Side-chain replacements in a minibinder against a Lactococcus lactis Rgg protein

The target is the HTH-type transcriptional regulator Rgg C-terminal domain-containing protein of Lactococcus lactis.

Target sequence: MNKIVVKINLAMAKGSTVFKEDTDFLMNYLESISEWGRYELWIFGNCLRHFDDNALEYYGMQILGKANYYHSIHLNQQIVIRTFLNLIDTWLRRENLMQAFKYINHLNEIGISINFFYEKIILKYHEAHYKVLQKQNGAIEEMKKHAQTLGDYGYSVEAKALFEEIEKL

Starting minibinder sequence: MFKKVLADAFGLKEEEVSIEFLDEEKREDAILYFFDAIPKSGQLVEALVIYDLEDKEYIVPPPSKI

Computed backbone of the complex, before any changes:
């Protein structure tokens, strides 16, 4: 279990192949857990890009429902925010505007704490990406503005990756 | 102990990171330790340290990425 999570993250950092057997193992583990704790959310948030549309929609909806109703999960705000940001990014890359908007709307409704500057800017970047997919004028320049904001405040590696993303649009 | 393990995993000196313990979760094959890690020149990151009960070793997965 634990070594598979590390193996997947290490493969992503090295640009190595993530094996289907490893992602299937993690999906089976998550399906076996009826009440997710911090570890399950951490696994999902890091691995959700490997889920097909049906699984991603199902688990995304489960997390969204529990955030509004379930009090027994002791959650750090950052894990939850980052999981939703990764859901948004994944759905935008799959060009599914309806799914992406669901989580964009949720984060805007609850608000991201001022203590999470990086996450706030990433949400704005994703909102601009959503507008690009809607064919709104000036949306690419908005994405560049937010990427530049991160670079101006010391997130140079992250900003470079975002600009490279924008070039592919 | 956890501070050194996390600092090494982040490629930082111990003095360049502060940690705050958040929670511990047990599983059949591991103990999971959750921290807030606060680098001197960076944003707070929630970090995980896994103690492998079988191999009796600490494993630090890479930080979450968005």
């Amino acid at each position: 279990m634990n070594k598979i999570v590390v193996k997947i993250n290490l493969a992503m950092a090295k640009g190595s192949t993530v094996f289907k057997e490893d992602t299937d193992f993690l999906m089976n583990y998550l399906e076996s857990i009826s009440e997710w704790g911090r570890y399950e959310l951490w696994i999902f948030g890091n691995c959700l890009r490997h889920f097909d549309d049906n699984a991603l929609e199902y688990y995304g909806m489960q997390i969204l429902g529990k955030a509004n109703y379930y009090h027994s999960i002791h959650l750090n705000q950052q894990i939850v925010i980052r999981t939703f940001l990764n859901l948004i990014d994944t759905w935008l890359r799959r060009e599914n505007l309806m799914q992406a908007f669901k989580y964009i709307n949720h984060l805007n409704e609850i608000g991201i704490s001022i203590n999470f500057f990086y996450e706030k800017i990433i949400l704005k970047y994703h909102e601009a990406h959503y507008k690009v997919l809607q064919k709104q004028n000036g949306a690419i320049e908005e994405m560049k503005k937010h990427a530049q904001t991160l670079g101006d405040y010391g997130y140079s590696v992250e900003a470079k990756a975002l600009f490279e993303e924008i070039e592919k649009l | 102990m956890f501070k050194k393990v996390l600092a090494d995993a982040f490629g930082l000196k111990e003095e360049e990171v502060s940690i705050e313990f958040l929670d511990e979760e047990k599983r059949e094959d591991a103990i999971l330790y959750f921290f807030d890690a606060i680098p001197k020149s960076g944003q707070l990151v929630e970090a995980l340290v896994i103690y492998d009960l079988e191999d009796k070793e600490y494993i630090v997965p890479p930080p979450s990425k968005i």

All structures are computer models, and every effect on binding is predicted from them rather than measured.

Round 1 changes the starting binder from E to Y at position 25 and Q to H at position 43. Predicted binding is weaker. Originally, E25 hydrogen-bonds to the backbone of target R38, and Q43 rests against target Y118. The variant cannot be placed reliably, so contacts do not explain the loss. The starting design remains the incumbent.

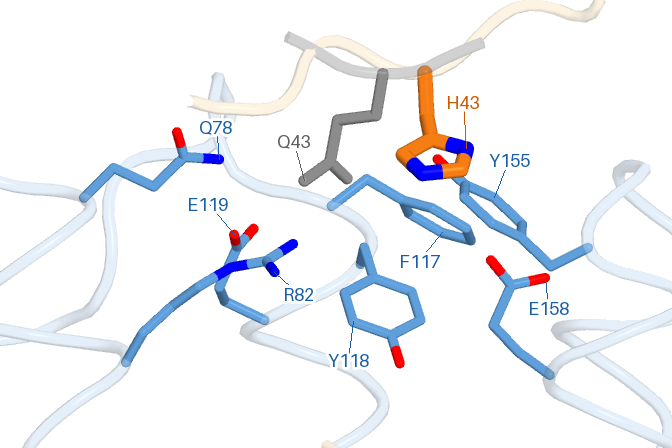
Q to H at position 43, with the old side chain gray, the new one orange, and target residues, including R82, Y118 and E158, blue. Each close-up shows one of several predicted models, with close polar atoms joined by dashes; only those that persist from model to model count as bonds in the text.

Round 2 combines L to I at position 32 with I to L at position 66, and predicted binding is much stronger. Residue 32 still meets target Y39, while residue 66 keeps target Y118 but loses R82 and I122. Elsewhere, binder I50 gains target Y39 and binder I59 gains target N2. Shifting these side-chain branches may seat the sheet better, though neither replacement can be credited alone. Both are carried forward.

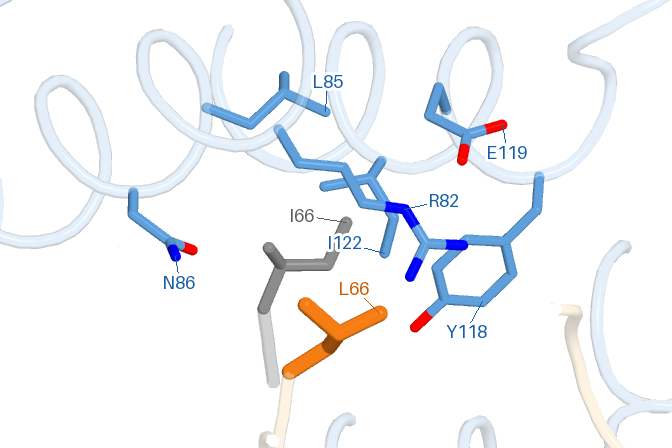
I to L at position 66, beside target R82, Y118 and I122.

In round 3, R to G at position 27 makes predicted binding much weaker. The arginine forms a salt bridge with target E40, hydrogen-bonds to target Y29 and lies against target Y39. The variant has no dependable pose, but glycine cannot supply those side-chain interactions and may also loosen the first strand.

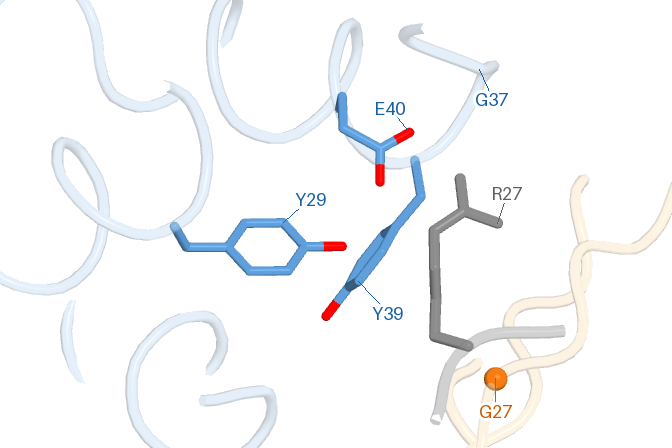
R to G at position 27, superimposed on the incumbent's pose near target Y29, Y39 and E40.

Round 4 pairs Q to N at position 43 with I to L at position 50, giving weaker predicted binding. The shorter N43 retains hydrogen bonds to target R82 and E158 but no longer nestles against E158. Binder residues 50 and 59 both lose target N2. Either patch could account for the decline.

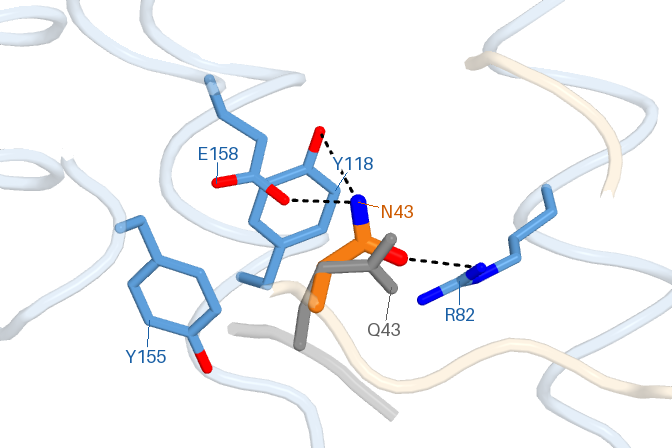
Q to N at position 43, among target R82, Y118, Y155 and E158.

With D to E at position 23, round 5 leaves predicted binding essentially unchanged. Either acid forms a salt bridge with target R38, suggesting that the pairing tolerates an extra methylene. The incumbent keeps D23.

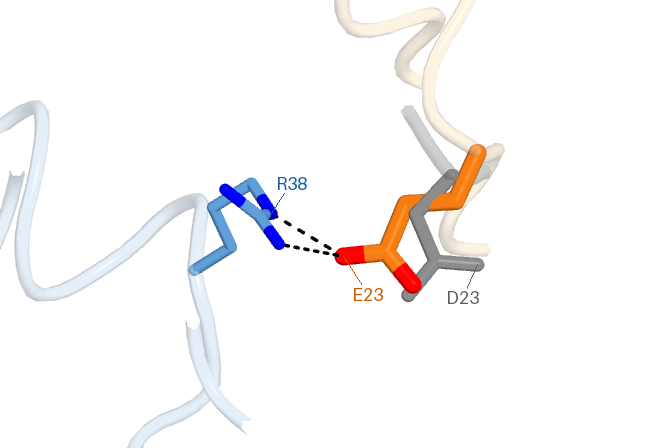
D to E at position 23, next to target R38.

Round 6 introduces Q to H at position 43 and L to Y at position 48. Predicted binding is far weaker. In the incumbent, Q43 hydrogen-bonds to target R82, and L48 sits against target Y39 and W42. Tyrosine might crowd those rings, but the variant's placement is uncertain, and the histidine, also present in round 1, could equally be responsible.

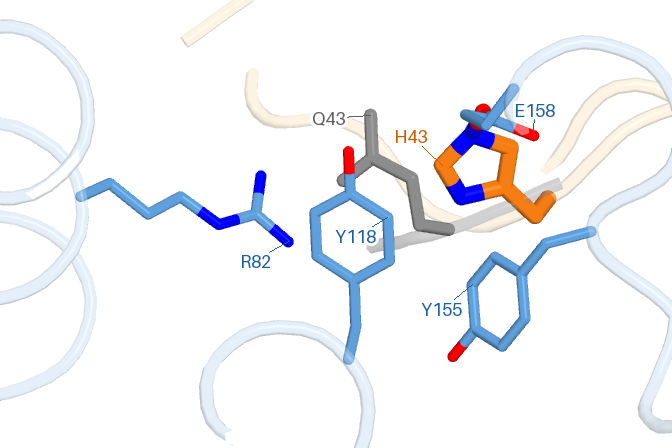
Q to H at position 43, with target R82, Y118, Y155 and E158.

After A to L at position 30 in round 7, predicted binding is about the same. Alanine only grazes target N2, whereas leucine reaches both N2 and Y39. However, binder I50 loses target Y39 and binder I59 loses target N2, so the changes may cancel. The replacement is not kept.

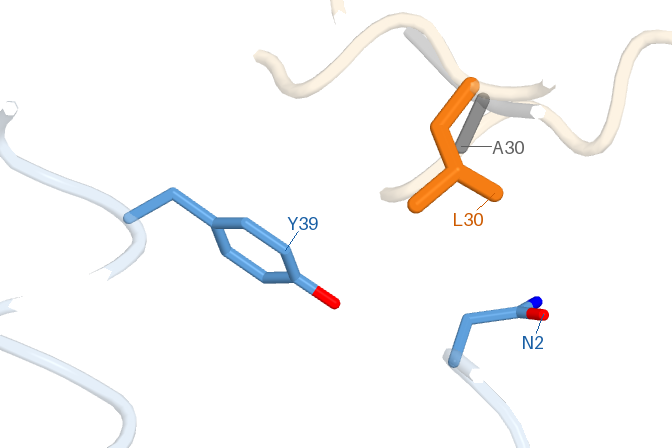
A to L at position 30, near target N2 and Y39.

Round 8, I to R at position 32, also makes little difference to predicted binding. Arginine preserves the contact with target Y39, plausibly through its aliphatic stem, and adds a hydrogen bond to target N2. Binder R27 and I50 lose their hold on Y39, perhaps offsetting the gains. I32 stays.

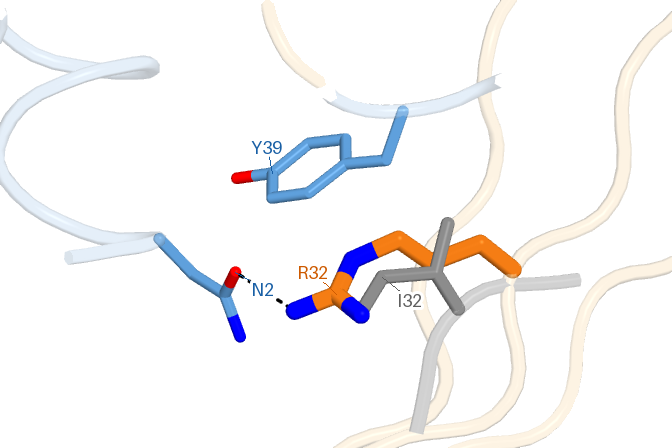
I to R at position 32, near target N2 and Y39.

Round 9 joins E to K at position 25 with I to V at position 50, and predicted binding becomes much weaker. Although E25 lies near the like-charged target E40, it hydrogen-bonds to the backbone of target R38 and Y39. Lysine cannot accept hydrogen bonds as a carboxylate does, and valine offers less surface to target N2 and Y39. Without a reliable pose, both explanations are tentative.

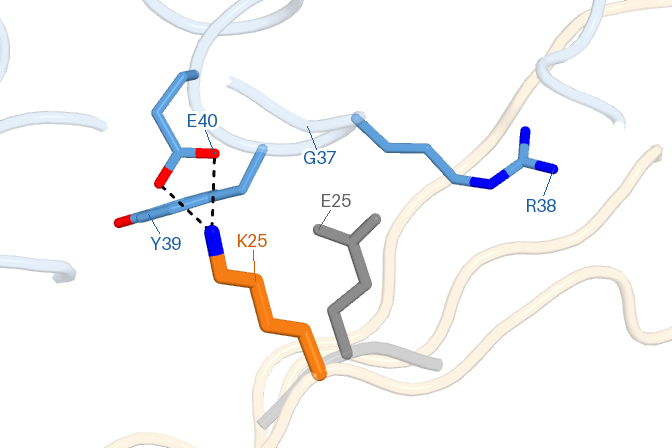
E to K at position 25, alongside target G37, R38, Y39 and E40.

Round 10 makes the replacements R to K at position 27 and L to I at position 48. Predicted binding holds roughly level. K27 loses the hydrogen bond to target Y29 but keeps the salt bridge to target E40, and I48 still touches target Y39 and W42. Conserving charge and aliphatic character appears sufficient. Neither replacement is adopted.

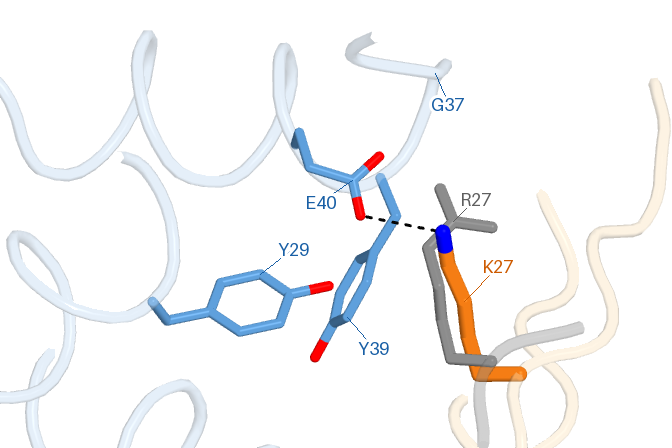
R to K at position 27, beside target Y29, Y39 and E40.

In round 11, D to L at position 52 yields stronger predicted binding. The aspartate scarcely reaches target K3, while leucine lies against both N2 and K3. Nonpolar contact with the start of this helix apparently outweighs the loss of a salt bridge between binder E57 and target K3. This variant becomes the incumbent.

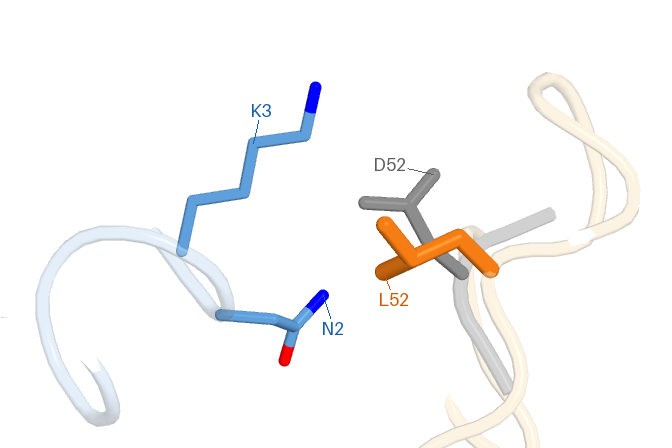
D to L at position 52, with target N2 and K3.

Round 12 tests E to I at position 46 with I to V at position 50. Predicted binding is much weaker. I46 touches target I79 but forfeits the salt bridge to target R38. Residue 50 exchanges target N2 and Y39 for V6, and binder I59 loses target N2 and K3. New salt bridges from binder D23 and E25 to R38 seemingly do not compensate.

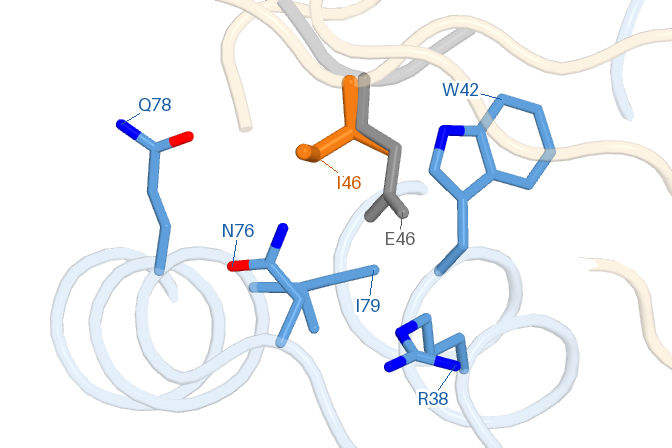
E to I at position 46, among target R38, W42 and I79.

For L to F at position 44, in round 13, predicted binding is weaker. The backbone of L44 hydrogen-bonds to target R82, whereas F44 only brushes target Q78 and R82. Binder Q43 also loses its bond to R82, and binder I50 loses target N2 and Y39, suggesting that the ring disturbs more than its own loop.

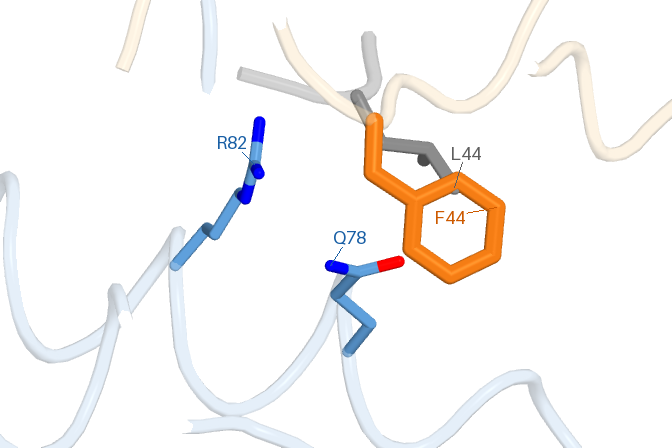
L to F at position 44, near target Q78 and R82.

Round 14 brings together L to Q at position 44 and S to Q at position 64. Predicted binding is stronger. Q44 keeps the backbone hydrogen bond to target R82 and adds one to target Q78. Where serine bonds to target N46, the longer Q64 bonds to the side chain and backbone of target N9 and rests against target M12 and N46. That reach may help, although the two effects are not separated. Both replacements enter the incumbent.

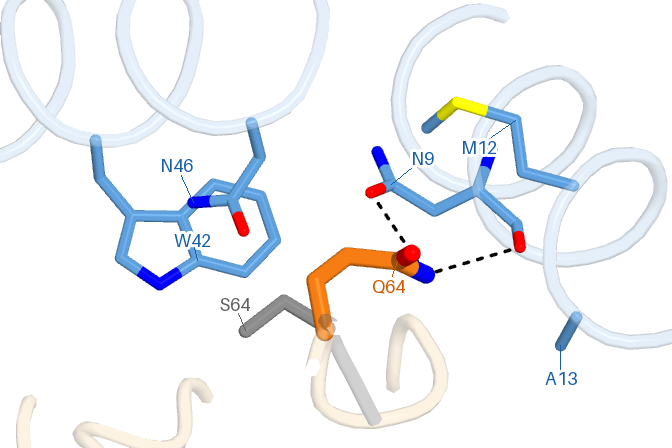
S to Q at position 64, beside target N9, M12 and N46.

In round 15, R to Y at position 27 and L to D at position 52 leave predicted binding far weaker. Tyrosine still meets target Y39 but offers target E40 a hydrogen bond instead of a salt bridge. D52 makes only marginal contact with target N2 and K3. Given round 11, that reversal probably explains some of the loss.

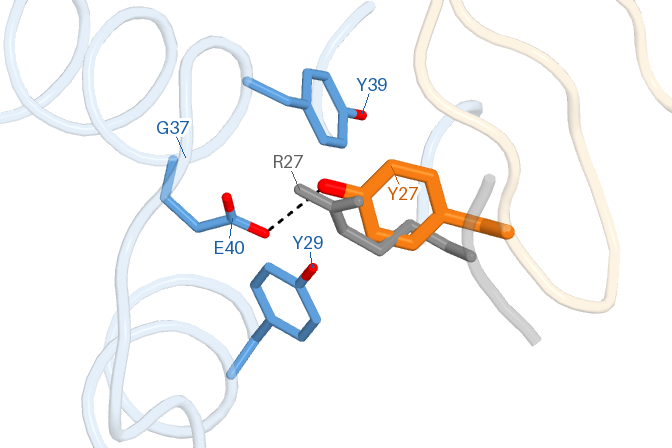
R to Y at position 27, with target Y29, Y39 and E40.

Round 16 applies I to F at position 32 and E to D at position 46. Much weaker predicted binding follows. F32 retains target Y39, but binder R27 and I50 lose it. The shorter D46 gives up the salt bridge to target R38 and the backbone hydrogen bond to target W42. Since round 8 tolerates similar losses at Y39, position 46 is the likelier cause, though it is not tested alone.

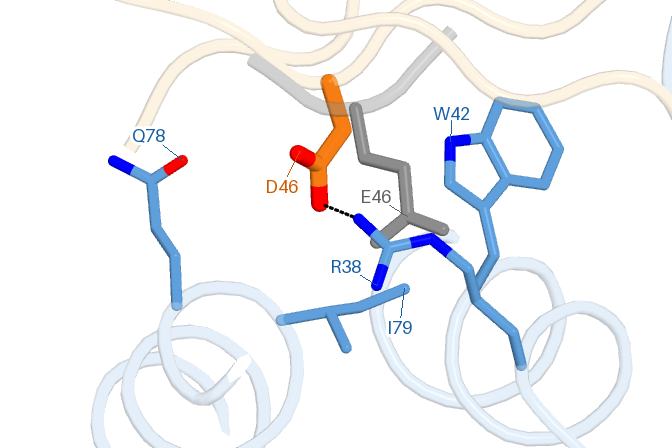
E to D at position 46, among target R38, W42, Q78 and I79.

The best design overall is the round 14 variant, with predicted binding much stronger than that of the start. It carries L to I at position 32, L to Q at 44, D to L at 52, S to Q at 64 and I to L at 66.

Final sequence: MFKKVLADAFGLKEEEVSIEFLDEEKREDAIIYFFDAIPKSGQQVEALVIYLLEDKEYIVPPPQKL

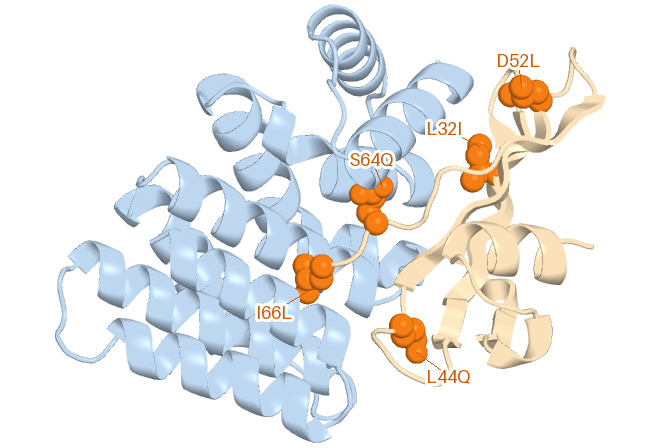
The whole final complex, with the target pale blue, the binder pale orange and side chains that differ from the start as orange spheres.

The predictions favor a sheet that meets target Y39, W42, N2 and K3 with aliphatic side chains at binder positions 32, 48, 50 and 52, although position 32 also tolerates arginine. Around this patch they favor an acid at 23 and glutamate at 46 for target R38, glutamate at 25 for the nearby target backbone, and a positive charge at 27 for target E40. In the loops, the preferred combination is glutamine at 43 and 44 near target R82, glutamine at 64 near target N9, and leucine at 66 against target Y118.

They disfavor glycine at 27, phenylalanine at 44 and aspartate at 52. Replacing binder E25, Q43 or E46, substituting I50, or placing tyrosine at 27 or 48 or phenylalanine at 32 also accompanies weaker predicted binding, but that evidence comes only from paired replacements.